The target is a flavodoxin-like domain-containing protein from Pseudomonadota: MTSIAIFVGTESGNAQMVAEALNDELSRLEHDVEIIEDFDDGLEVLDGHEAIIISCSTHGLGELPDNIIPLHDAMKEDTPDLSAVKYGVIALGDQTYSDTFCQAGKDMDAVFTACGAKRVGVRLEVDACTQPLPDEEAIDWVKEWLDLL

The starting design is a 93-residue minibinder: QVLLRFSPETRAFFIAQAPPDEQERLRRSLEDPEAAEVAFFINNQFDFLIHRLIAEARELGNDEALAILREQRKELDAAFREFYAARRAARRR

Folding the sequences together gives this model.
Amino acid sequence: MTSIAIFVGTESGNAQMVAEALNDELSRLEHDVEIIEDFDDGLEVLDGHEAIIISCSTHGLGELPDNIIPLHDAMKEDTPDLSAVKYGVIALGDQTYSDTFCQAGKDMDAVFTACGAKRVGVRLEVDACTQPLPDEEAIDWVKEWLDLL
Amino acid sequence: QVLLRFSPETRAFFIAQAPPDEQERLRRSLEDPEAAEVAFFINNQFDFLIHRLIAEARELGNDEALAILREQRKELDAAFREFYAARRAARRR
């Protein structure tokens, strides 16, 4: 509870902006926060984290952002035991592309669950068309998420 | 301001992609000093567009187009990161 890692999947910066807003809010609430955007080492990034928030945008035709693909693929291949991990998901999407709405965040949610991690609360899905301030949506969500942790 | 990297015509094009009942809110957001609502929307729309253009350039073996598109992506990503940093600074007040 005192230490929270935010795993950021982004290319255009929207999910990173959300992570920075969460860092400010969580730090104001006296939690330690680490933002992680580099996943080239695969599964090693998971070590030592018991509370994880995934902030992930969807790219192209429902694709994962390039930076988080190494983590996703390693988790899917090796299925490490994450049964001690609690996590939340903030998925960014756009209803204009309804067939792939928030698909990258859904994929990250699925792979964490497949590894035995427990999702706390609901996956937040932020639609660029109808929810215009994703950082404010995320701040509201995280307050509820902390109460459920 | 990051939106100045797009012509008025390009901004109107992106807004027209939104559902009809959201378009007026997005147009009004262009008039706000921060323009945060429309900036988030356009960044996301641009991301979908540029991903498809890069994929097409790669499939066709068009290295010149690929280099241009990657450079545009890099420049715009930097501009949006600067915009978001300014927004965070303003919110802390």

The site centres on the target's loops around E11 and S12, H59 and G60, D94 to Y97, and A128 to L133. Beside them lie the helix carrying M17, E20, A21 and D24, and the acidic pair D135 and E136. The binder meets this surface mainly with its third and fourth helices. All structures here are predicted, and every judgement of binding is computed from them rather than measured.

## Trial 1: N43S, F80Y and R81F

The binder's N43 hydrogen-bonds to the target's S12 backbone and N14, while F80 only grazes S12. R81 rests on the target's Q16 and forms a salt bridge with its E37.

The variant carrying N43S, F80Y and R81F shows a loss of predicted affinity. It has no reliable pose, so its contacts are unknown. Losing polar links may matter, but the three effects cannot be separated.

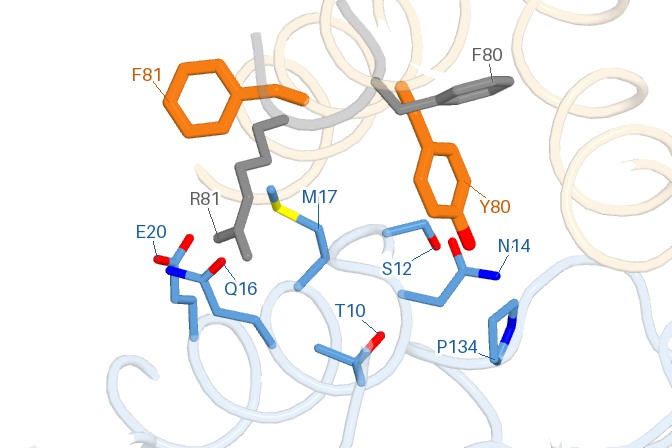
R81F and F80Y near the target's S12, N14 and Q16, with old side chains gray, new ones orange and target residues blue. Only one of the repeated predictions is pictured each time, with dashes for its possible hydrogen bonds; some don't hold up in repeat predictions, and the text doesn't count them.

## Trial 2: E37L and Q45N

The binder's own E37 lies against the target's P132 and L133, and Q45 hydrogen-bonds to D94, T96 and Y97.

With E37L and Q45N, the modelled association seems to deteriorate, and the binder's placement becomes uncertain. Asparagine is a methylene shorter than glutamine and may not reach the same partners, though E37L could also be responsible.

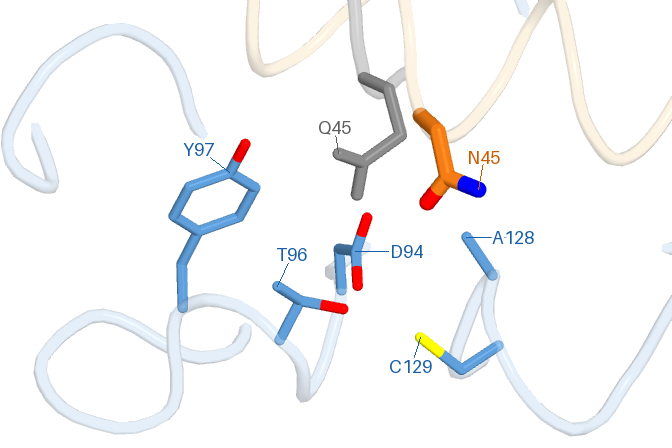
Q45N beside the target's D94, T96 and Y97.

## Trial 3: R87Y

R87, on the binder's fourth helix, forms salt bridges with the target's D135 and E136.

If we introduce R87Y, we see looser predicted binding, with no dependable pose. Tyrosine has no positive charge to offer these carboxylates, which probably explains the loss.

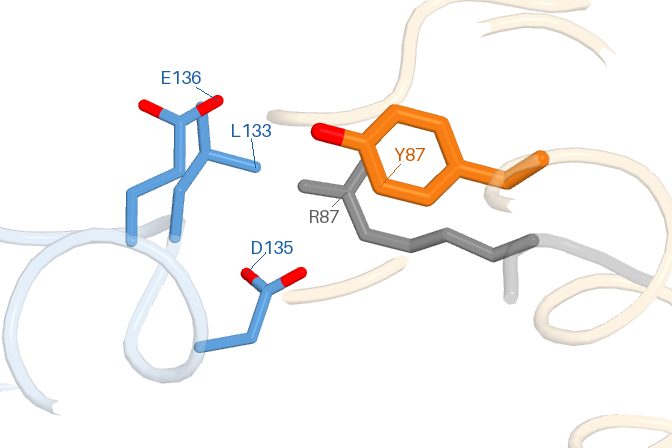
R87Y beside the target's L133, D135 and E136.

## Trial 4: R25V, R73K and R81F

The binder's R25 hydrogen-bonds to the target's C129 backbone and leans on P132. R73 pairs with the target's E11, and R81 with its E37.

Together, R25V, R73K and R81F lower the predicted affinity and leave the complex poorly defined. Lysine keeps a positive charge, whereas valine and phenylalanine give up both charge and side-chain hydrogen bonding. No single substitution can be blamed.

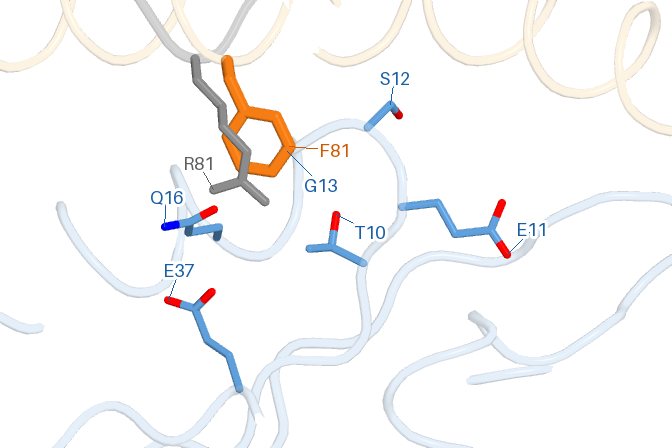
R81F near the target's S12, Q16 and E37.

## Trial 5: R25N

Here R25, the binder's link to the target's C129 backbone and P132, changes alone.

With R25N, the modelled association probably deteriorates, although the call is uncertain. No trustworthy pose emerges. Asparagine can donate a hydrogen bond, but may be too short to do so from the second helix.

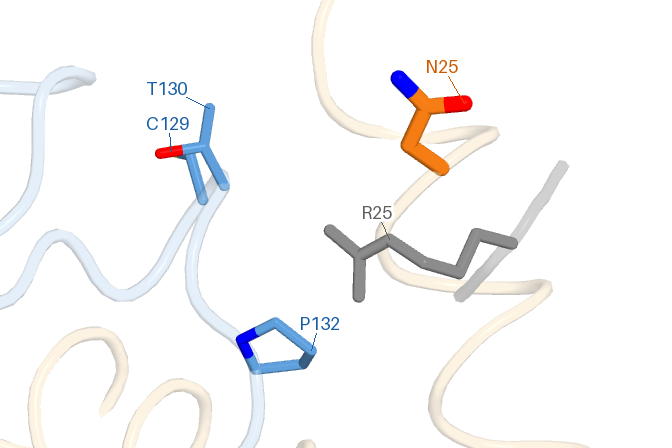
R25N, overlaid on the earlier design's pose, near the target's C129, T130 and P132.

## Trial 6: R25T, F40M and N44K

The binder's R25 reaches the target's C129 and P132, F40 sits against N14, A128 and P134, and N44 touches A128.

Introducing R25T, F40M and N44K gives looser predicted binding and no clear docking position. A shorter reach at 25, a missing ring at 40 or a long charged chain at 44 could each contribute.

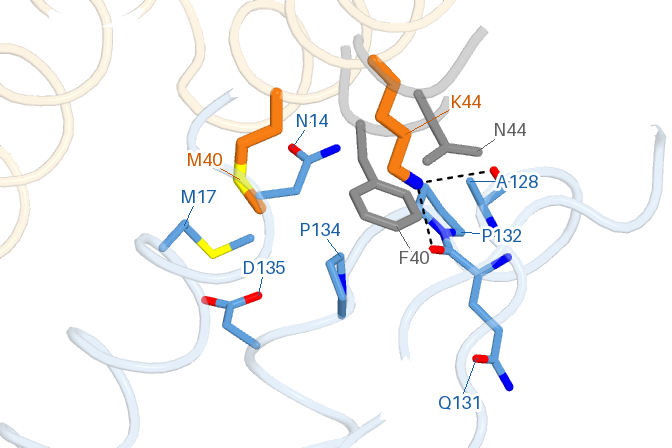
N44K and F40M near the target's N14, A128 and P134.

## Trial 7: R87F

The binder's R87, partner to the target's D135 and E136, is now exchanged for phenylalanine.

The R87F variant loses predicted affinity and cannot be placed with confidence. Rings with and without a hydroxyl thus fare alike, suggesting that the missing charge is what matters.

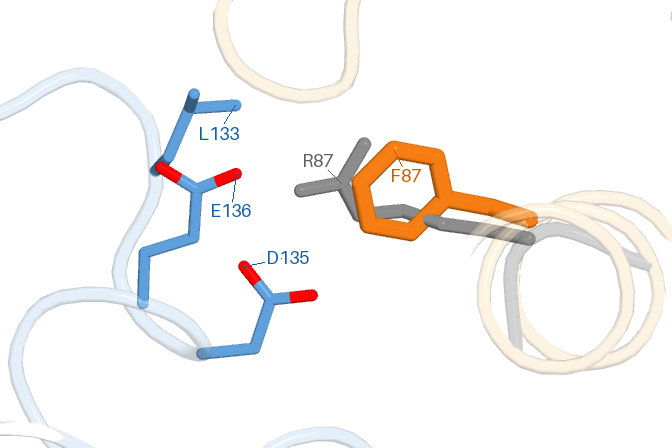
R87F, overlaid on the earlier design's pose, beside the target's D135 and E136.

## Trial 8: P19M

P19 lies in a binder loop and rests against the target's C129.

With P19M, the computed association seems to weaken, and the pose is unresolved. The contacts offer no explanation, but proline restricts the backbone and may hold this loop in shape.

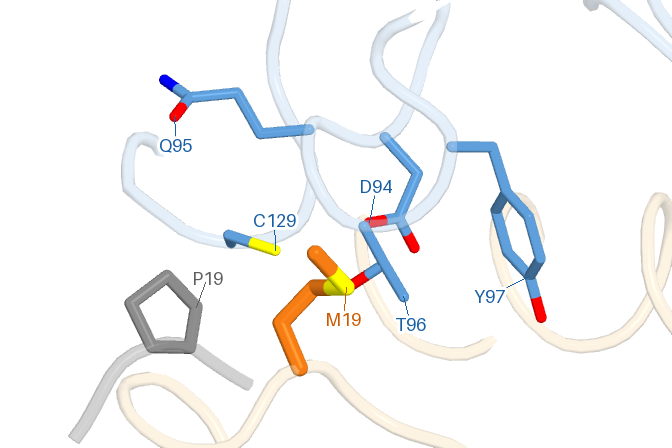
P19M, overlaid on the earlier design's pose, near the target's T96, Y97 and C129.

## Trial 9: E37F and F48M

The binder's E37 touches the target's P132 and L133, while F48 covers G60 and Y97.

If we introduce E37F and F48M, predicted binding loosens, without a credible pose. Both variants with a hydrophobic residue at 37 have now lost ground, but each carries another substitution, so the cause remains open.

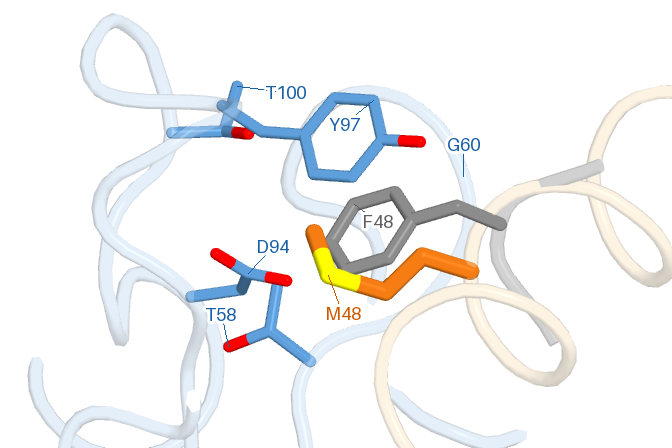
F48M near the target's G60 and Y97.

## Trial 10: D47Y and R87M

The binder's D47 hydrogen-bonds to the target's H59 and touches S12, close to the like charge of E11. R87 pairs with D135 and E136.

The variant with D47Y and R87M shows a drop in predicted affinity and no settled pose. Removing the charge at 87 may be enough to explain this, so little can be concluded about D47Y. The starting design remains the running best.

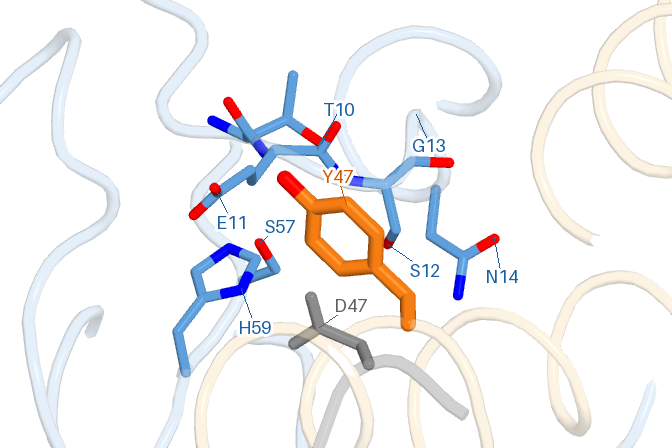
D47Y, overlaid on the earlier design's pose, near the target's E11, S12 and H59.

## Trial 11: R88I

The binder's R88 lies against the target's E20 without forming a salt bridge.

With R88I, the modelled association improves greatly, and this variant becomes the running best. Isoleucine contacts the target's M17 and A21 as well as E20, so a compact hydrophobic side chain probably suits this partly nonpolar helix face.

Elsewhere, the binder's R81 gains a hydrogen bond to the E11 backbone, and D77 moves near E11's like charge. N43 loses its bond to the S12 backbone, and R87 its salt bridge with E136.

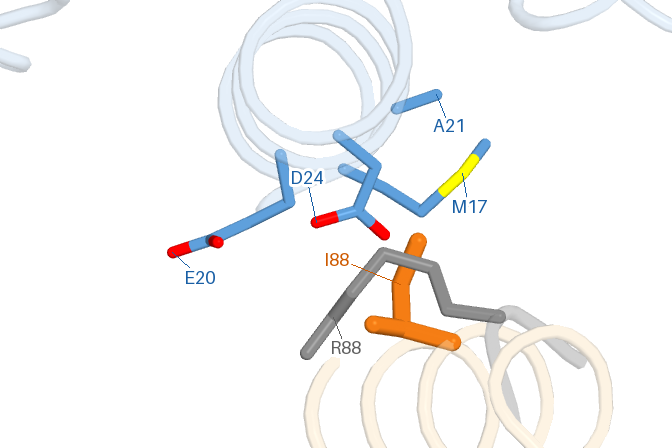
R88I beside the target's M17, E20 and A21.

## Trial 12: E37R and N44S

In the running best, the binder's E37 still touches the target's P132 and L133, and N44 touches A128.

Introducing E37R and N44S gives tighter predicted binding, and both are carried forward. S44 hydrogen-bonds to the target's D94, while R37 only brushes P132 and L133. The binder's P19 also gains contact with T96, and R25 with C129. The new hydrogen bond is a plausible cause, but so is the charge reversal near an acidic target.

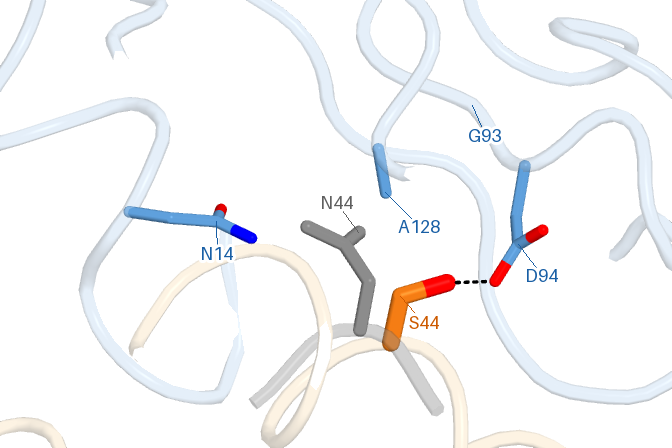
N44S near the target's D94 and A128.

## Trial 13: H51Y

The binder's H51 rests on the target's H59 and G60.

The H51Y variant loses predicted affinity and is set aside. Tyrosine keeps both contacts and reaches the target's E63, while the binder's P19 loses touch with T96. The larger ring may shift the binder, though the contacts do not clearly explain the result.

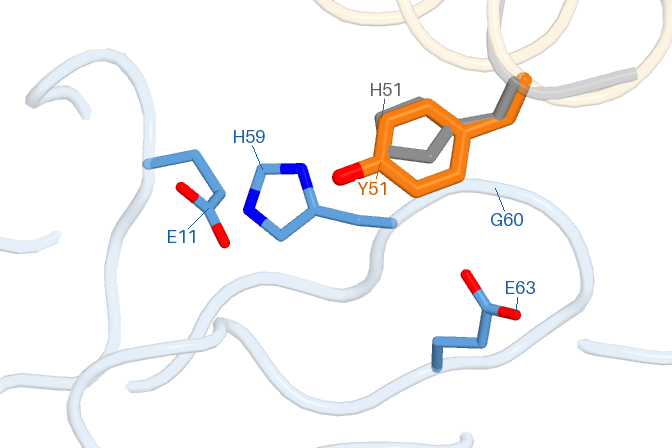
H51Y beside the target's H59, G60 and E63.

## Trial 14: E22A, F48V and D77N

The binder's E22 grazes the target's T96 and C129, and F48 covers G60 and Y97. D77 lies against S12 and the similarly charged E11.

With E22A, F48V and D77N, the computed association seems to improve, and all three join the running best. A22 just skims T96, V48 keeps Y97, and N77 keeps E11 and S12 without the charge repulsion. New contacts join the binder's P19 to Y97, Q45 to T96 and R87 to M17. Shedding negative charge may help, as may a smaller residue at 48, but neither is tested alone.

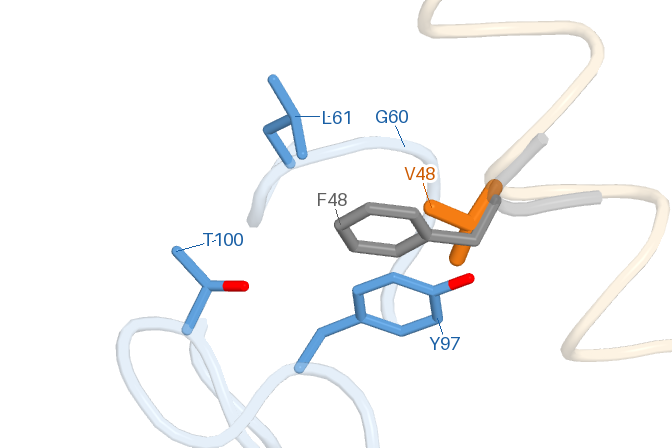
F48V near the target's G60 and Y97.

## Trial 15: I50L, I88L and R91L

The binder's I50 makes no lasting target contact. I88 lies on the target's M17 and E20, and R91 on A21.

If we introduce I50L, I88L and R91L, predicted binding holds about steady, and the running best is unchanged. L50 stays clear of the target, L88 keeps only E20, and L91 grazes D135. The binder's F41 gains A128, while H51 loses a hydrogen bond to E11. Leucine appears acceptable at 88, although opposing effects could be cancelling.

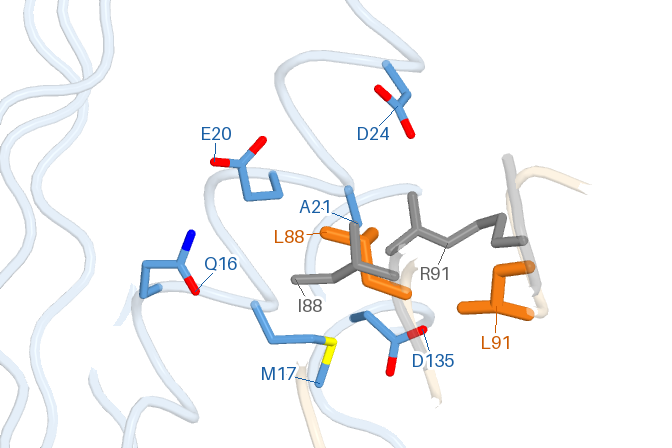
I88L and R91L near the target's M17, E20, A21 and D135.

## Trial 16: F41M

F41, on the binder's third helix, rests against the target's C129.

The F41M variant suffers a large loss of predicted affinity and is not kept. Methionine contacts A128 instead, and the binder's R25 trades its hydrogen bond to the C129 backbone for one to T96. The rigid ring probably holds this part of the interface in register.

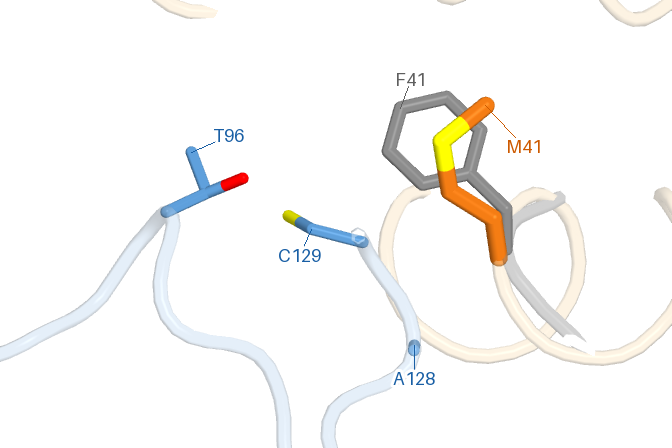
F41M near the target's T96, A128 and C129.

## The final design

The best design overall comes from trial 14 and carries E22A, E37R, N44S, F48V, D77N and R88I. Its predicted binding is far better than the start's, and its interface is modelled with confidence.

Its sequence is: QVLLRFSPETRAFFIAQAPPDAQERLRRSLEDPEAARVAFFINSQFDVLIHRLIAEARELGNDEALAILREQRKELNAAFREFYAARIAARRR

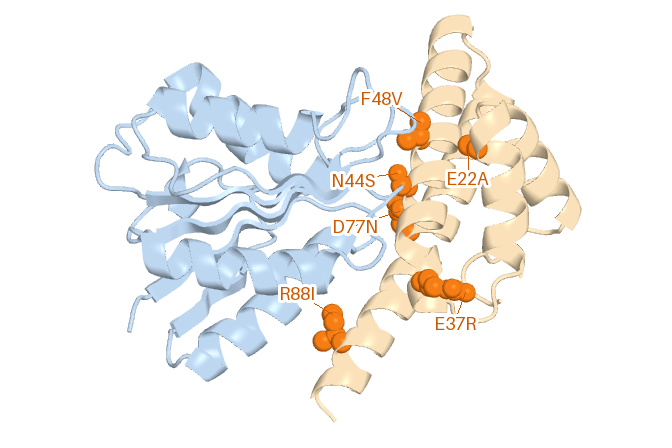
The final complex, with the target pale blue, the binder pale orange and the side chains that differ from the start as orange spheres.

## What the target wants

Single substitutions give the firmest guidance. The predictions favor a branched hydrophobic residue at binder position 88, facing the target's M17 and E20, and arginine at 87, paired with D135. They also favor phenylalanine at 41 against C129, proline at 19, histidine over tyrosine at 51 and, less certainly, arginine at 25 to reach the C129 backbone.

Other preferences rest on combined substitutions and the final model. The binder's F40 fills a largely nonpolar patch that includes the target's L92, V126 and P134. S44 and Q45 hydrogen-bond to the loop at D94, V48 meets Y97, and neutral N77 lies beside E11.

The predictions argue against aromatic rings at 87, methionine at 19 or 41, and probably short side chains at 25. Acidic residues at 22, 37 and 77 appear dispensable, although the binder's D47 remains near the target's E11, hydrogen-bonded to H59. Overall, the models favor positive or neutral polar groups at this target's carboxylates and well-fitted hydrophobic side chains on its nonpolar patches.